# Designing a nanobody against ribosomal protein uS17

The target is bacterial uS17, a protein of the small ribosomal subunit. Its binding site spans strands and adjoining loops, and mixes hydrophobic side chains with charged ones. The binder is a 118-residue nanobody whose three variable loops, CDR1 to CDR3, sit on a supporting framework.

Target sequence: MAQKPITISSITKEGTVVSTKMDKTIIVQIDRKLQHPIYRKTMKHSKRFKAHDEKNRCKLGDFVEISQCRPISKEKSWIVTQVIAAKKTI

Starting nanobody: QVQLVETGGGLVQPGGSLKLSCAASGSIFSIATMGWYRQAPGKQRELVATMNTRGRTASEDSVKGRFTISRDNAKNTVYLQMNSLKPEDTAVYYCNANRYYPDYGEYWGQGTQVTVSS

Folding the sequences together gives this model.
Amino acid sequence: MAQKPITISSITKEGTVVSTKMDKTIIVQIDRKLQHPIYRKTMKHSKRFKAHDEKNRCKLGDFVEISQCRPISKEKSWIVTQVIAAKKTI
Amino acid sequence: QVQLVETGGGLVQPGGSLKLSCAASGSIFSIATMGWYRQAPGKQRELVATMNTRGRTASEDSVKGRFTISRDNAKNTVYLQMNSLKPEDTAVYYCNANRYYPDYGEYWGQGTQVTVSS
Repeated sequence: MAQKPITISSITKEGTVVSTKMDKTIIVQIDRKLQHPIYRKTMKHSKRFKAHDEKNRCKLGDFVEISQCRPISKEKSWIVTQVIAAKKTI
Repeated sequence: QVQLVETGGGLVQPGGSLKLSCAASGSIFSIATMGWYRQAPGKQRELVATMNTRGRTASEDSVKGRFTISRDNAKNTVYLQMNSLKPEDTAVYYCNANRYYPDYGEYWGQGTQVTVSS
């Protein structure tokens, strides 16, 4: 029986898959580089999000897009909507 | 159904340029990451460059600065501009469309041969 698609919003983030050890759930790390307004020094700012991966397709190191959806669980309100690039393991 | 049609392959001398085109049928273009992969004889297929629906690109390090992926939304076509070609770029180049939402779908073209040789 086919599942109905989870409704997504236009709010998206892009990041790297850093964990695939949970069933149908990945952890995506979103890195941002912020420039200090006075010193013009670039600083790395990272945050991790749980995202739904219904088919367990994502692999460690994949660069993906996640889209906001209503909570699938208490801590999971994102779903993988695109795999932009598969990245080789080290 | 979804069809991907590549054109633009051929024989070129080292240092030369080619532009590949991939025309996509149906509505896949607006919802899939479009991309180019290549496979040399005896090797596994490898990613060359991709572009998602929002214009975000990724590419293999060995082609950065030489290959540029672009799109024409009016023609449902993605392009790969290949400059400064080297013999190691010789391969069959495949167009790919990868849809992850609302459900998984992956589609490949039949490939176009690129040969870089003196």

Numbering runs sequentially along each chain and follows no antibody scheme. All structures and effects on binding here are computed from a modelled interface, not measured. Each candidate is compared with the template, the best design so far, and its replacements are carried forward only if it becomes the new template. Replacements are always in the binder.

## CDR1 and CDR2 against the strands

For binding to the target, R54N is predicted to be detrimental. In the template, the binder's Arg54 in CDR2 forms a salt bridge with target Glu65. Asparagine is shorter and uncharged, so losing that pairing is the likely cost, although the candidate has no reliable placement in which to check.

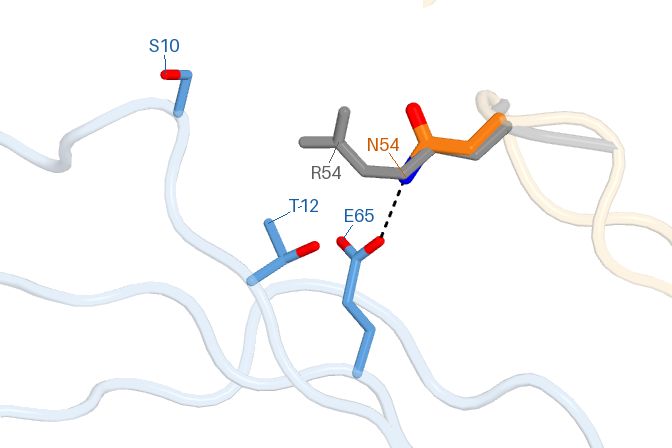
R54N near target Ser10, Thr12 and Glu65, with the old side chain in gray, the new one in orange and target residues in blue. Here and below, any dashes link polar atoms that lie close in one sampled model; the discussion ignores those that don't recur across predictions.

Introducing T33Y + T50M is expected to lower binding sharply. The binder's Thr33 in CDR1 hydrogen-bonds to target Gln82 and rests against Ile84, while its Thr50 in CDR2 bonds to the Ile84 backbone. The candidate finds no settled position. Larger side chains may crowd this strand, and methionine lacks a hydroxyl, but the two effects cannot be separated.

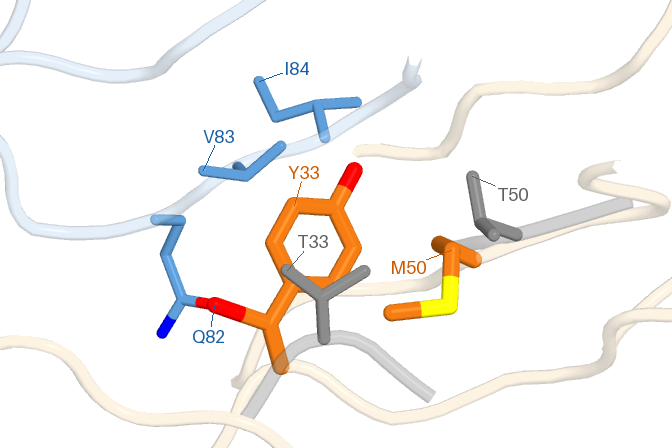
T33Y + T50M beside target Gln82, Val83 and Ile84.

## CDR3 and its neighbours

The R54N + N98Y + Y100P + P102Y change greatly hurts predicted binding. In the template's CDR3, Tyr100 hydrogen-bonds to target Asp53 and lies against Arg57, Val80, Thr81 and Val83. Binder Pro102 meets target Pro5, and binder Asn98 has no steady partner. No dependable complex emerges. Moving a proline may reshape the loop, on top of the cost already seen for R54N.

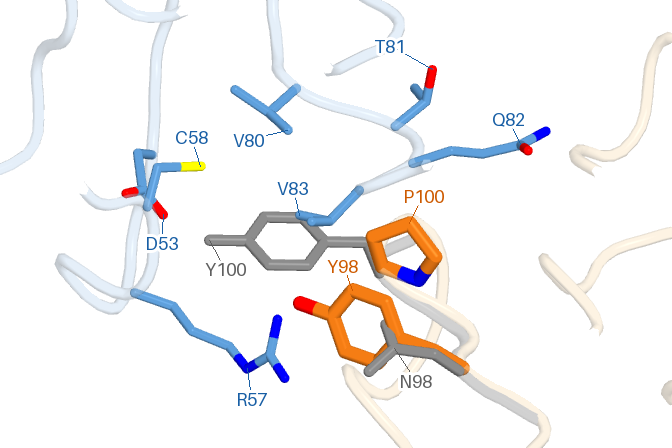
Y100P and N98Y laid onto the template's pose, near target Asp53, Arg57 and Val80 to Val83.

Probably, E106Q leaves the binder holding the target more tightly in the model, and this candidate becomes the template. Neither glutamate nor glutamine at this CDR3 position touches the target steadily. The binder's Thr53 gains a backbone hydrogen bond and close contact with target Gln82, but the contacts do not explain how a change in another loop brings this about.

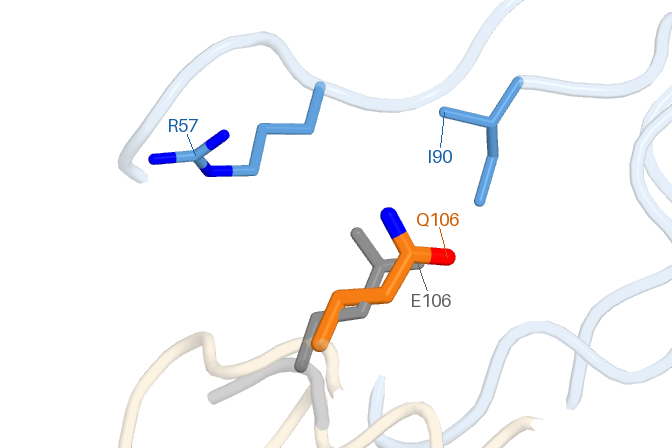
E106Q with target Arg57 and Ile90.

For binding, T53S + R54N + N96V + Y101I is predicted to be strongly detrimental. The template's Thr53 holds target Gln82, and its Tyr101 bonds to the backbone of target Ile6 while lying against Ile8 and Thr81. Its Asn96 has no steady contact. The candidate cannot be placed reliably, and with the Glu65 salt bridge also removed, no single replacement can take the blame.

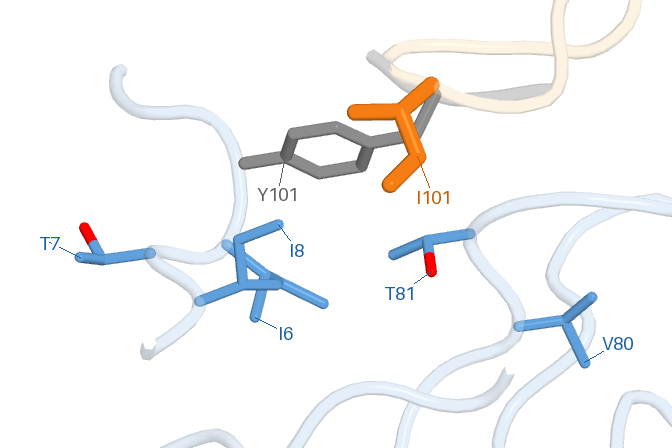
Y101I laid onto the template's pose, near target Ile6, Ile8 and Thr81.

Introducing T33S + R56A + Y101S + Y104F should leave predicted binding about intact. Binder Ser33 keeps threonine's hydrogen bonds to target Gln82 and the Val83 backbone, and binder Phe104 still meets target Arg57. The binder's Ala56 gives up a salt bridge with target Glu14, and its Ser101 has no steady contact. Gains elsewhere may compensate, including a bond from framework Tyr37 to the backbone of target Ala86. The template stays.

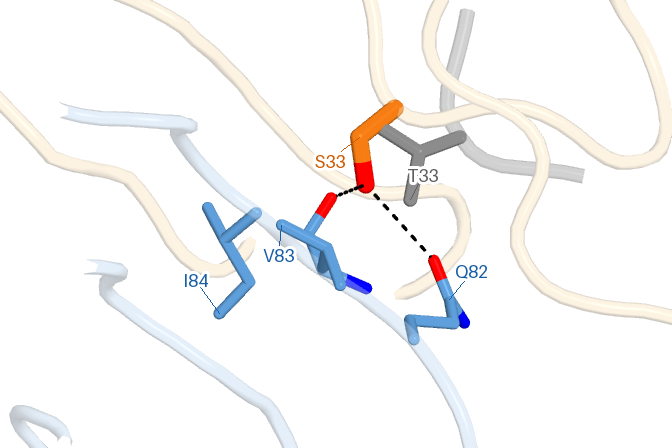
T33S beside target Gln82, Val83 and Ile84.

The Y100R change severely hurts modelled binding. The template's Tyr100 hydrogen-bonds to target Asp53 and the Cys58 backbone, with its ring among Arg57, Val80, Thr81 and Val83. With arginine, no trustworthy pose is found. A plausible reading is that, in this template, nothing offsets the loss of the ring or the new positive charge near target Arg57.

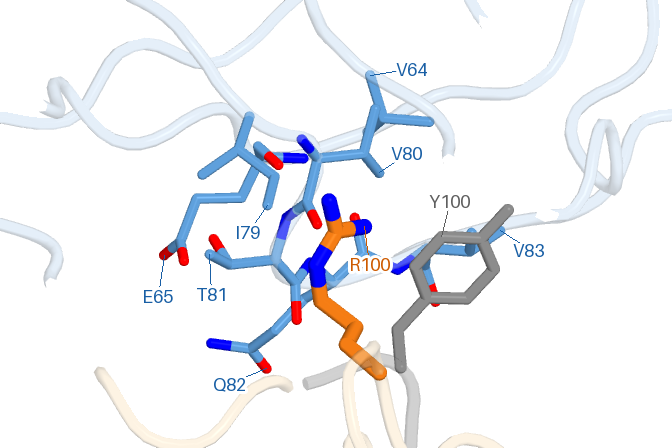
Y100R laid onto the template's pose, near target Glu65 and Ile79 to Val83.

## The end of CDR2 and the middle of CDR3

Probably, A58V leaves predicted binding about as tight as before. The binder's Ala58 in CDR2 only grazes target Ile84 and Ala85, whereas valine reaches Phe63 and Ala85. This hydrophobic patch suits a larger nonpolar group, but binder Thr33 loses its bond to the target's Val83 backbone, perhaps cancelling the gain. The template is unchanged.

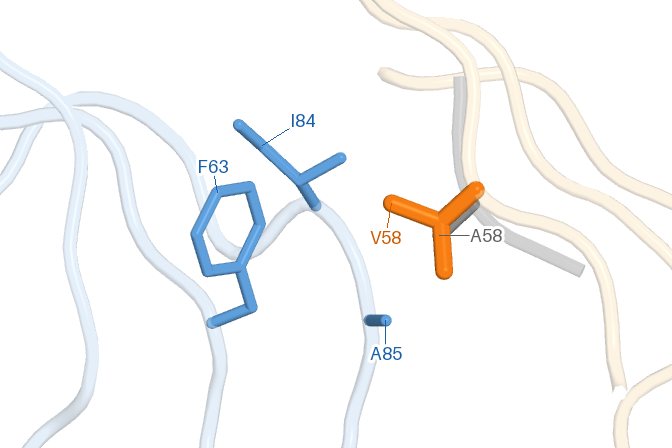
A58V beside target Phe63, Ile84 and Ala85.

For binding, A58V + Y101D is computed to be highly detrimental. Binder Asp101 abandons tyrosine's contacts with target Ile6, Ile8 and Thr81 for a salt bridge with Arg57. The pose shifts, and binder Thr53 loses part of its hold on target Gln82. Since A58V alone is neutral, the aspartate is the likely cause: a new salt bridge need not repay the contacts it displaces.

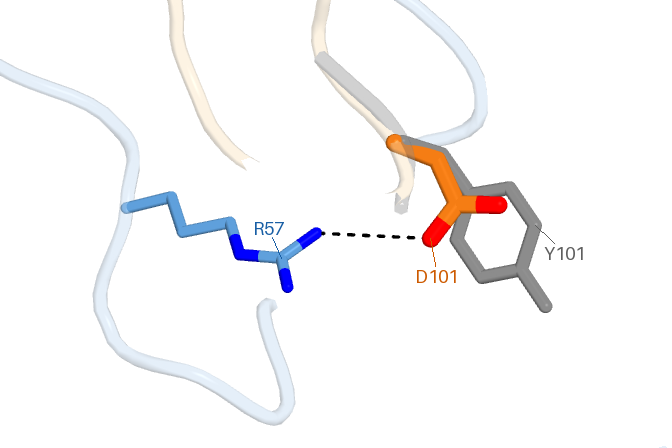
Y101D with target Arg57, the old binder laid onto the new pose.

Introducing Y100H is predicted to lower binding. The binder's histidine keeps the hydrogen bond to target Asp53 and touches Val80, Gln82 and Val83, but loses Arg57, Cys58 and Thr81. The smaller ring seems to do only part of tyrosine's job, with too little gained elsewhere.

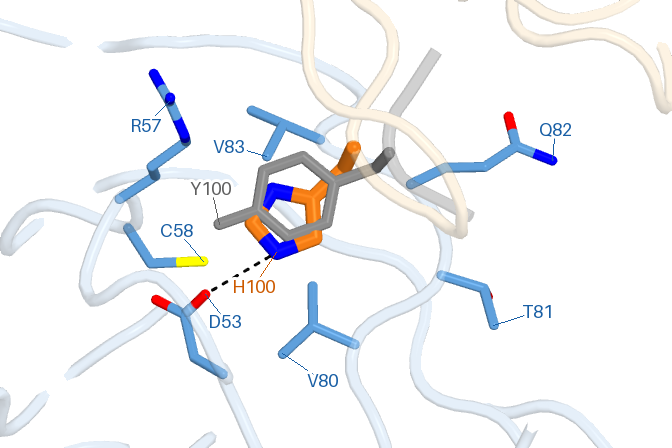
Y100H among target Asp53, Arg57, Cys58 and Val80 to Val83.

## Around the target's Ile84

The T50I + Q106W change badly hurts predicted binding, and the candidate has no well-defined position. Isoleucine lacks the hydroxyl with which binder Thr50 can bond to the backbone of target Ile84. That is a reasonable suspect, but tryptophan also adds bulk where binder Gln106 had no steady contact.

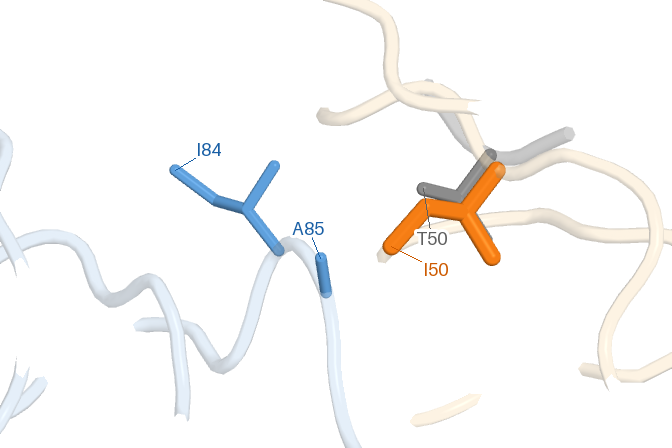
T50I beside target Ile84 and Ala85.

Probably, N52M + T57P + Y100I + Y101D leaves the modelled binder attached far less tightly. The template's Asn52 hydrogen-bonds to target Glu65 and contacts Gln82 and Ile84, while its Thr57 just brushes Ile84. The candidate alters both and removes two well-engaged CDR3 tyrosines. It yields no reliable complex, so the loss cannot be apportioned.

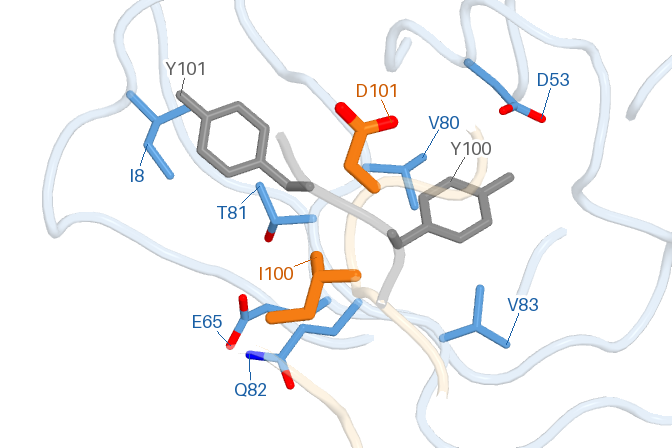
Y100I and Y101D laid onto the template's pose, near target Ile8, Asp53 and Val80 to Val83.

For binding, A32M + T50Y is expected to be detrimental. In CDR1, binder Ala32 only skims target Gln82, and methionine finds no steady partner. Binder Tyr50 lies against target Phe63 and Ile84 but forfeits threonine's bond to the Ile84 backbone. The pose shifts, and binder Asn52 loses target Gln82 and Ile84, suggesting that bulk here disturbs the fit along the strand.

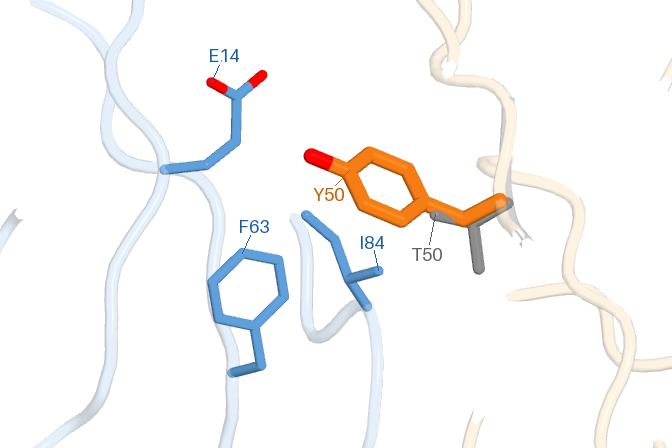
T50Y near target Glu14, Phe63 and Ile84, the old binder laid onto the new pose.

## The charged flanks of the site

Introducing A58V + N98D + R99Q + Y100R is predicted to raise binding, and all four enter the template. Binder Asn98 hardly reached target Val83, but Asp98 forms a salt bridge with target Lys88, which framework Tyr37 and Trp108 now also contact. Binder Val58 meets target Ala85, and position 99 has no steady contact before or after.

The binder's Arg100 loses tyrosine's hydrogen bonds and lies along target Thr81, Gln82 and Val83, close to the like charge of Lys88. Y100R alone fares very poorly, so context matters. Adding Asp98 and removing Arg99 may make its charge tolerable, though no replacement can be credited individually.

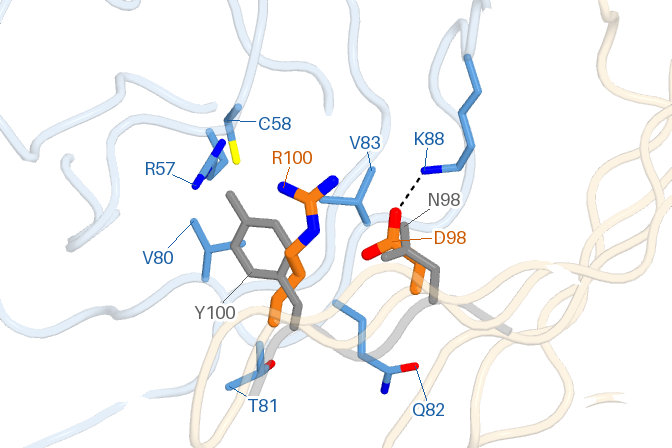
Y100R and N98D near target Arg57, Thr81 to Val83 and Lys88.

The R54Q + Y101S change heavily hurts computed binding, leaving no dependable placement. The template's Arg54 contacts target Thr12 and pairs with Glu65, and its Tyr101 spans target Pro5, Ile6, Ile8 and Thr81. Y101S was tolerated in another combination, which casts suspicion on the lost salt bridge, but the template has since changed and both may contribute.

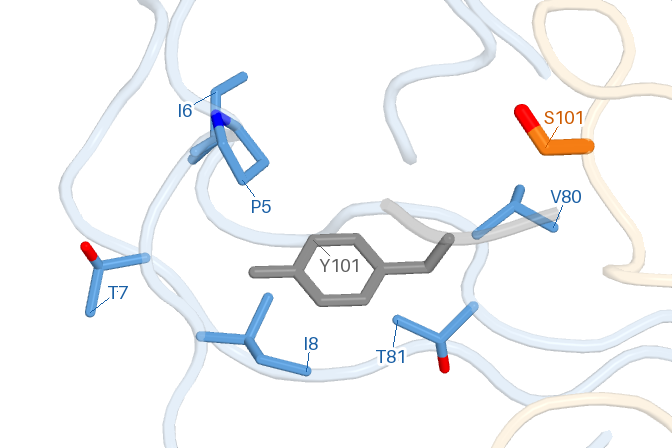
Y101S laid onto the template's pose, near target Pro5 to Ile8, Val80 and Thr81.

Probably, Y104S + Q106D leaves the binder gripping the target more tightly in the prediction, and the pair joins the template. Binder Tyr104 leaned on target Arg57, whereas serine hydrogen-bonds to it and touches Lys55. Binder Gln106, which had come to hydrogen-bond to target Lys88, gives way to an aspartate that forms salt bridges with both Arg57 and Lys88. Charge complementarity is a likely benefit, though the replacements are not tested apart.

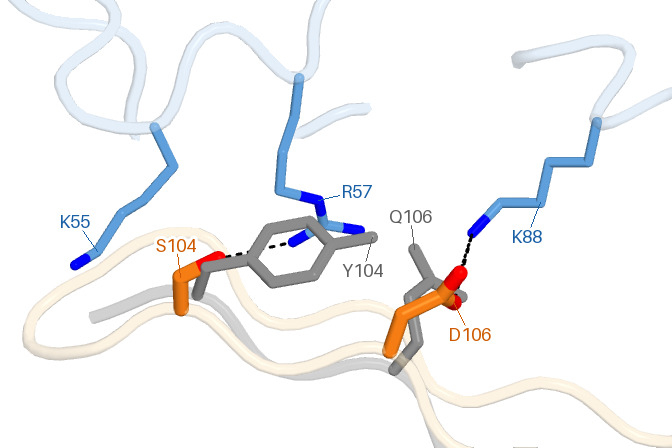
Y104S + Q106D with target Lys55, Arg57 and Lys88.

For binding, Y101Q is predicted to be strongly detrimental. The binder's glutamine keeps the bond to the target's Ile6 backbone and the contact with Pro5, but loses Ile8 and Thr81. The pose shifts, and binder Thr33 lets go of target Val83. In this template, the aromatic ring appears to help hold the whole binder in register.

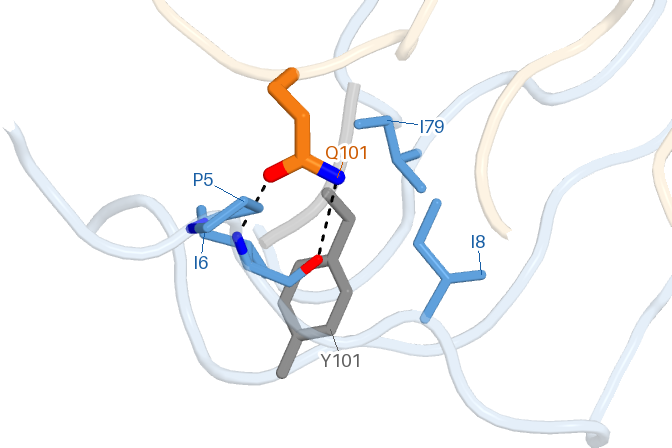
Y101Q near target Pro5, Ile6, Ile8 and Ile79, the old binder laid onto the new pose.

Introducing R56F + G105D is expected to lower binding considerably. Binder Arg56 pairs with target Glu14 and rests on Phe63, while phenylalanine makes no steady contact. Binder Gly105 bonds through its backbone to target Arg57, which aspartate scarcely reaches despite its opposite charge. Framework Leu47 also loses target Ala85 and Ala86. Since R56A was tolerated in one combination, the lost salt bridge may not be the whole explanation.

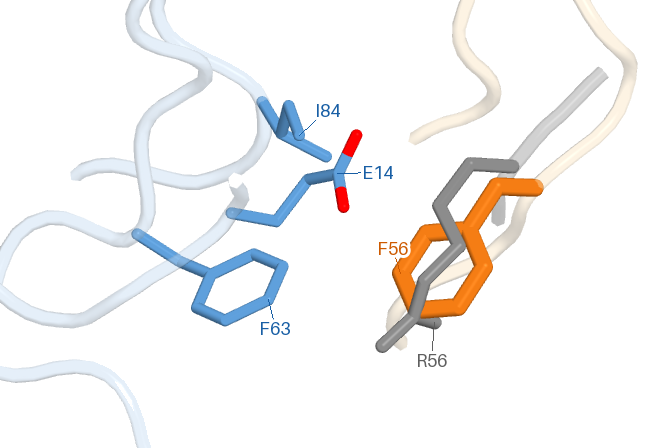
R56F near target Glu14, Phe63 and Ile84.

## The whole interface

The best design is the template that took up Y104S + Q106D. Relative to the start it carries A58V + N98D + R99Q + Y100R + Y104S + E106D. Its modelled interface is well defined, and its predicted binding is far better.

Final nanobody: QVQLVETGGGLVQPGGSLKLSCAASGSIFSIATMGWYRQAPGKQRELVATMNTRGRTVSEDSVKGRFTISRDNAKNTVYLQMNSLKPEDTAVYYCNADQRYPDSGDYWGQGTQVTVSS

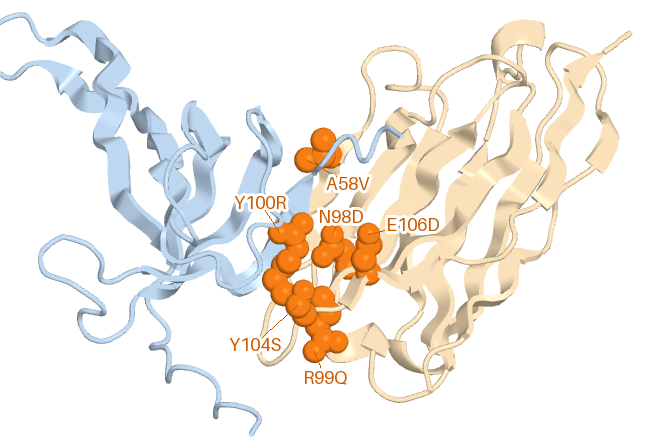
The final complex, with the target in pale blue, the binder in pale orange and side chains that differ from the start as orange spheres.

Along the target's Gln82 to Ile84 strand, the predictions favor small hydrogen-bonding side chains at binder positions 33, 50 and 53. They favor binder Arg54 opposite target Glu65 and, less firmly, binder Arg56 opposite Glu14. Against target Pro5, Ile8 and Thr81, they favor binder Tyr101, although one combination manages without it.

Facing the target's Arg57 and Lys88, the favored arrangement has aspartates at binder positions 98 and 106, with a small serine and glycine at 104 and 105. Position 100 depends on its surroundings: tyrosine is preferred in the earlier loop, and arginine is accepted in the more acidic one.

The predictions argue against bulk at binder positions 33 and 50, though it is tested only in combinations, and against neutralizing Arg54 or putting aspartate or glutamine at 101. They also discourage adding positive charge to CDR3 without balancing it.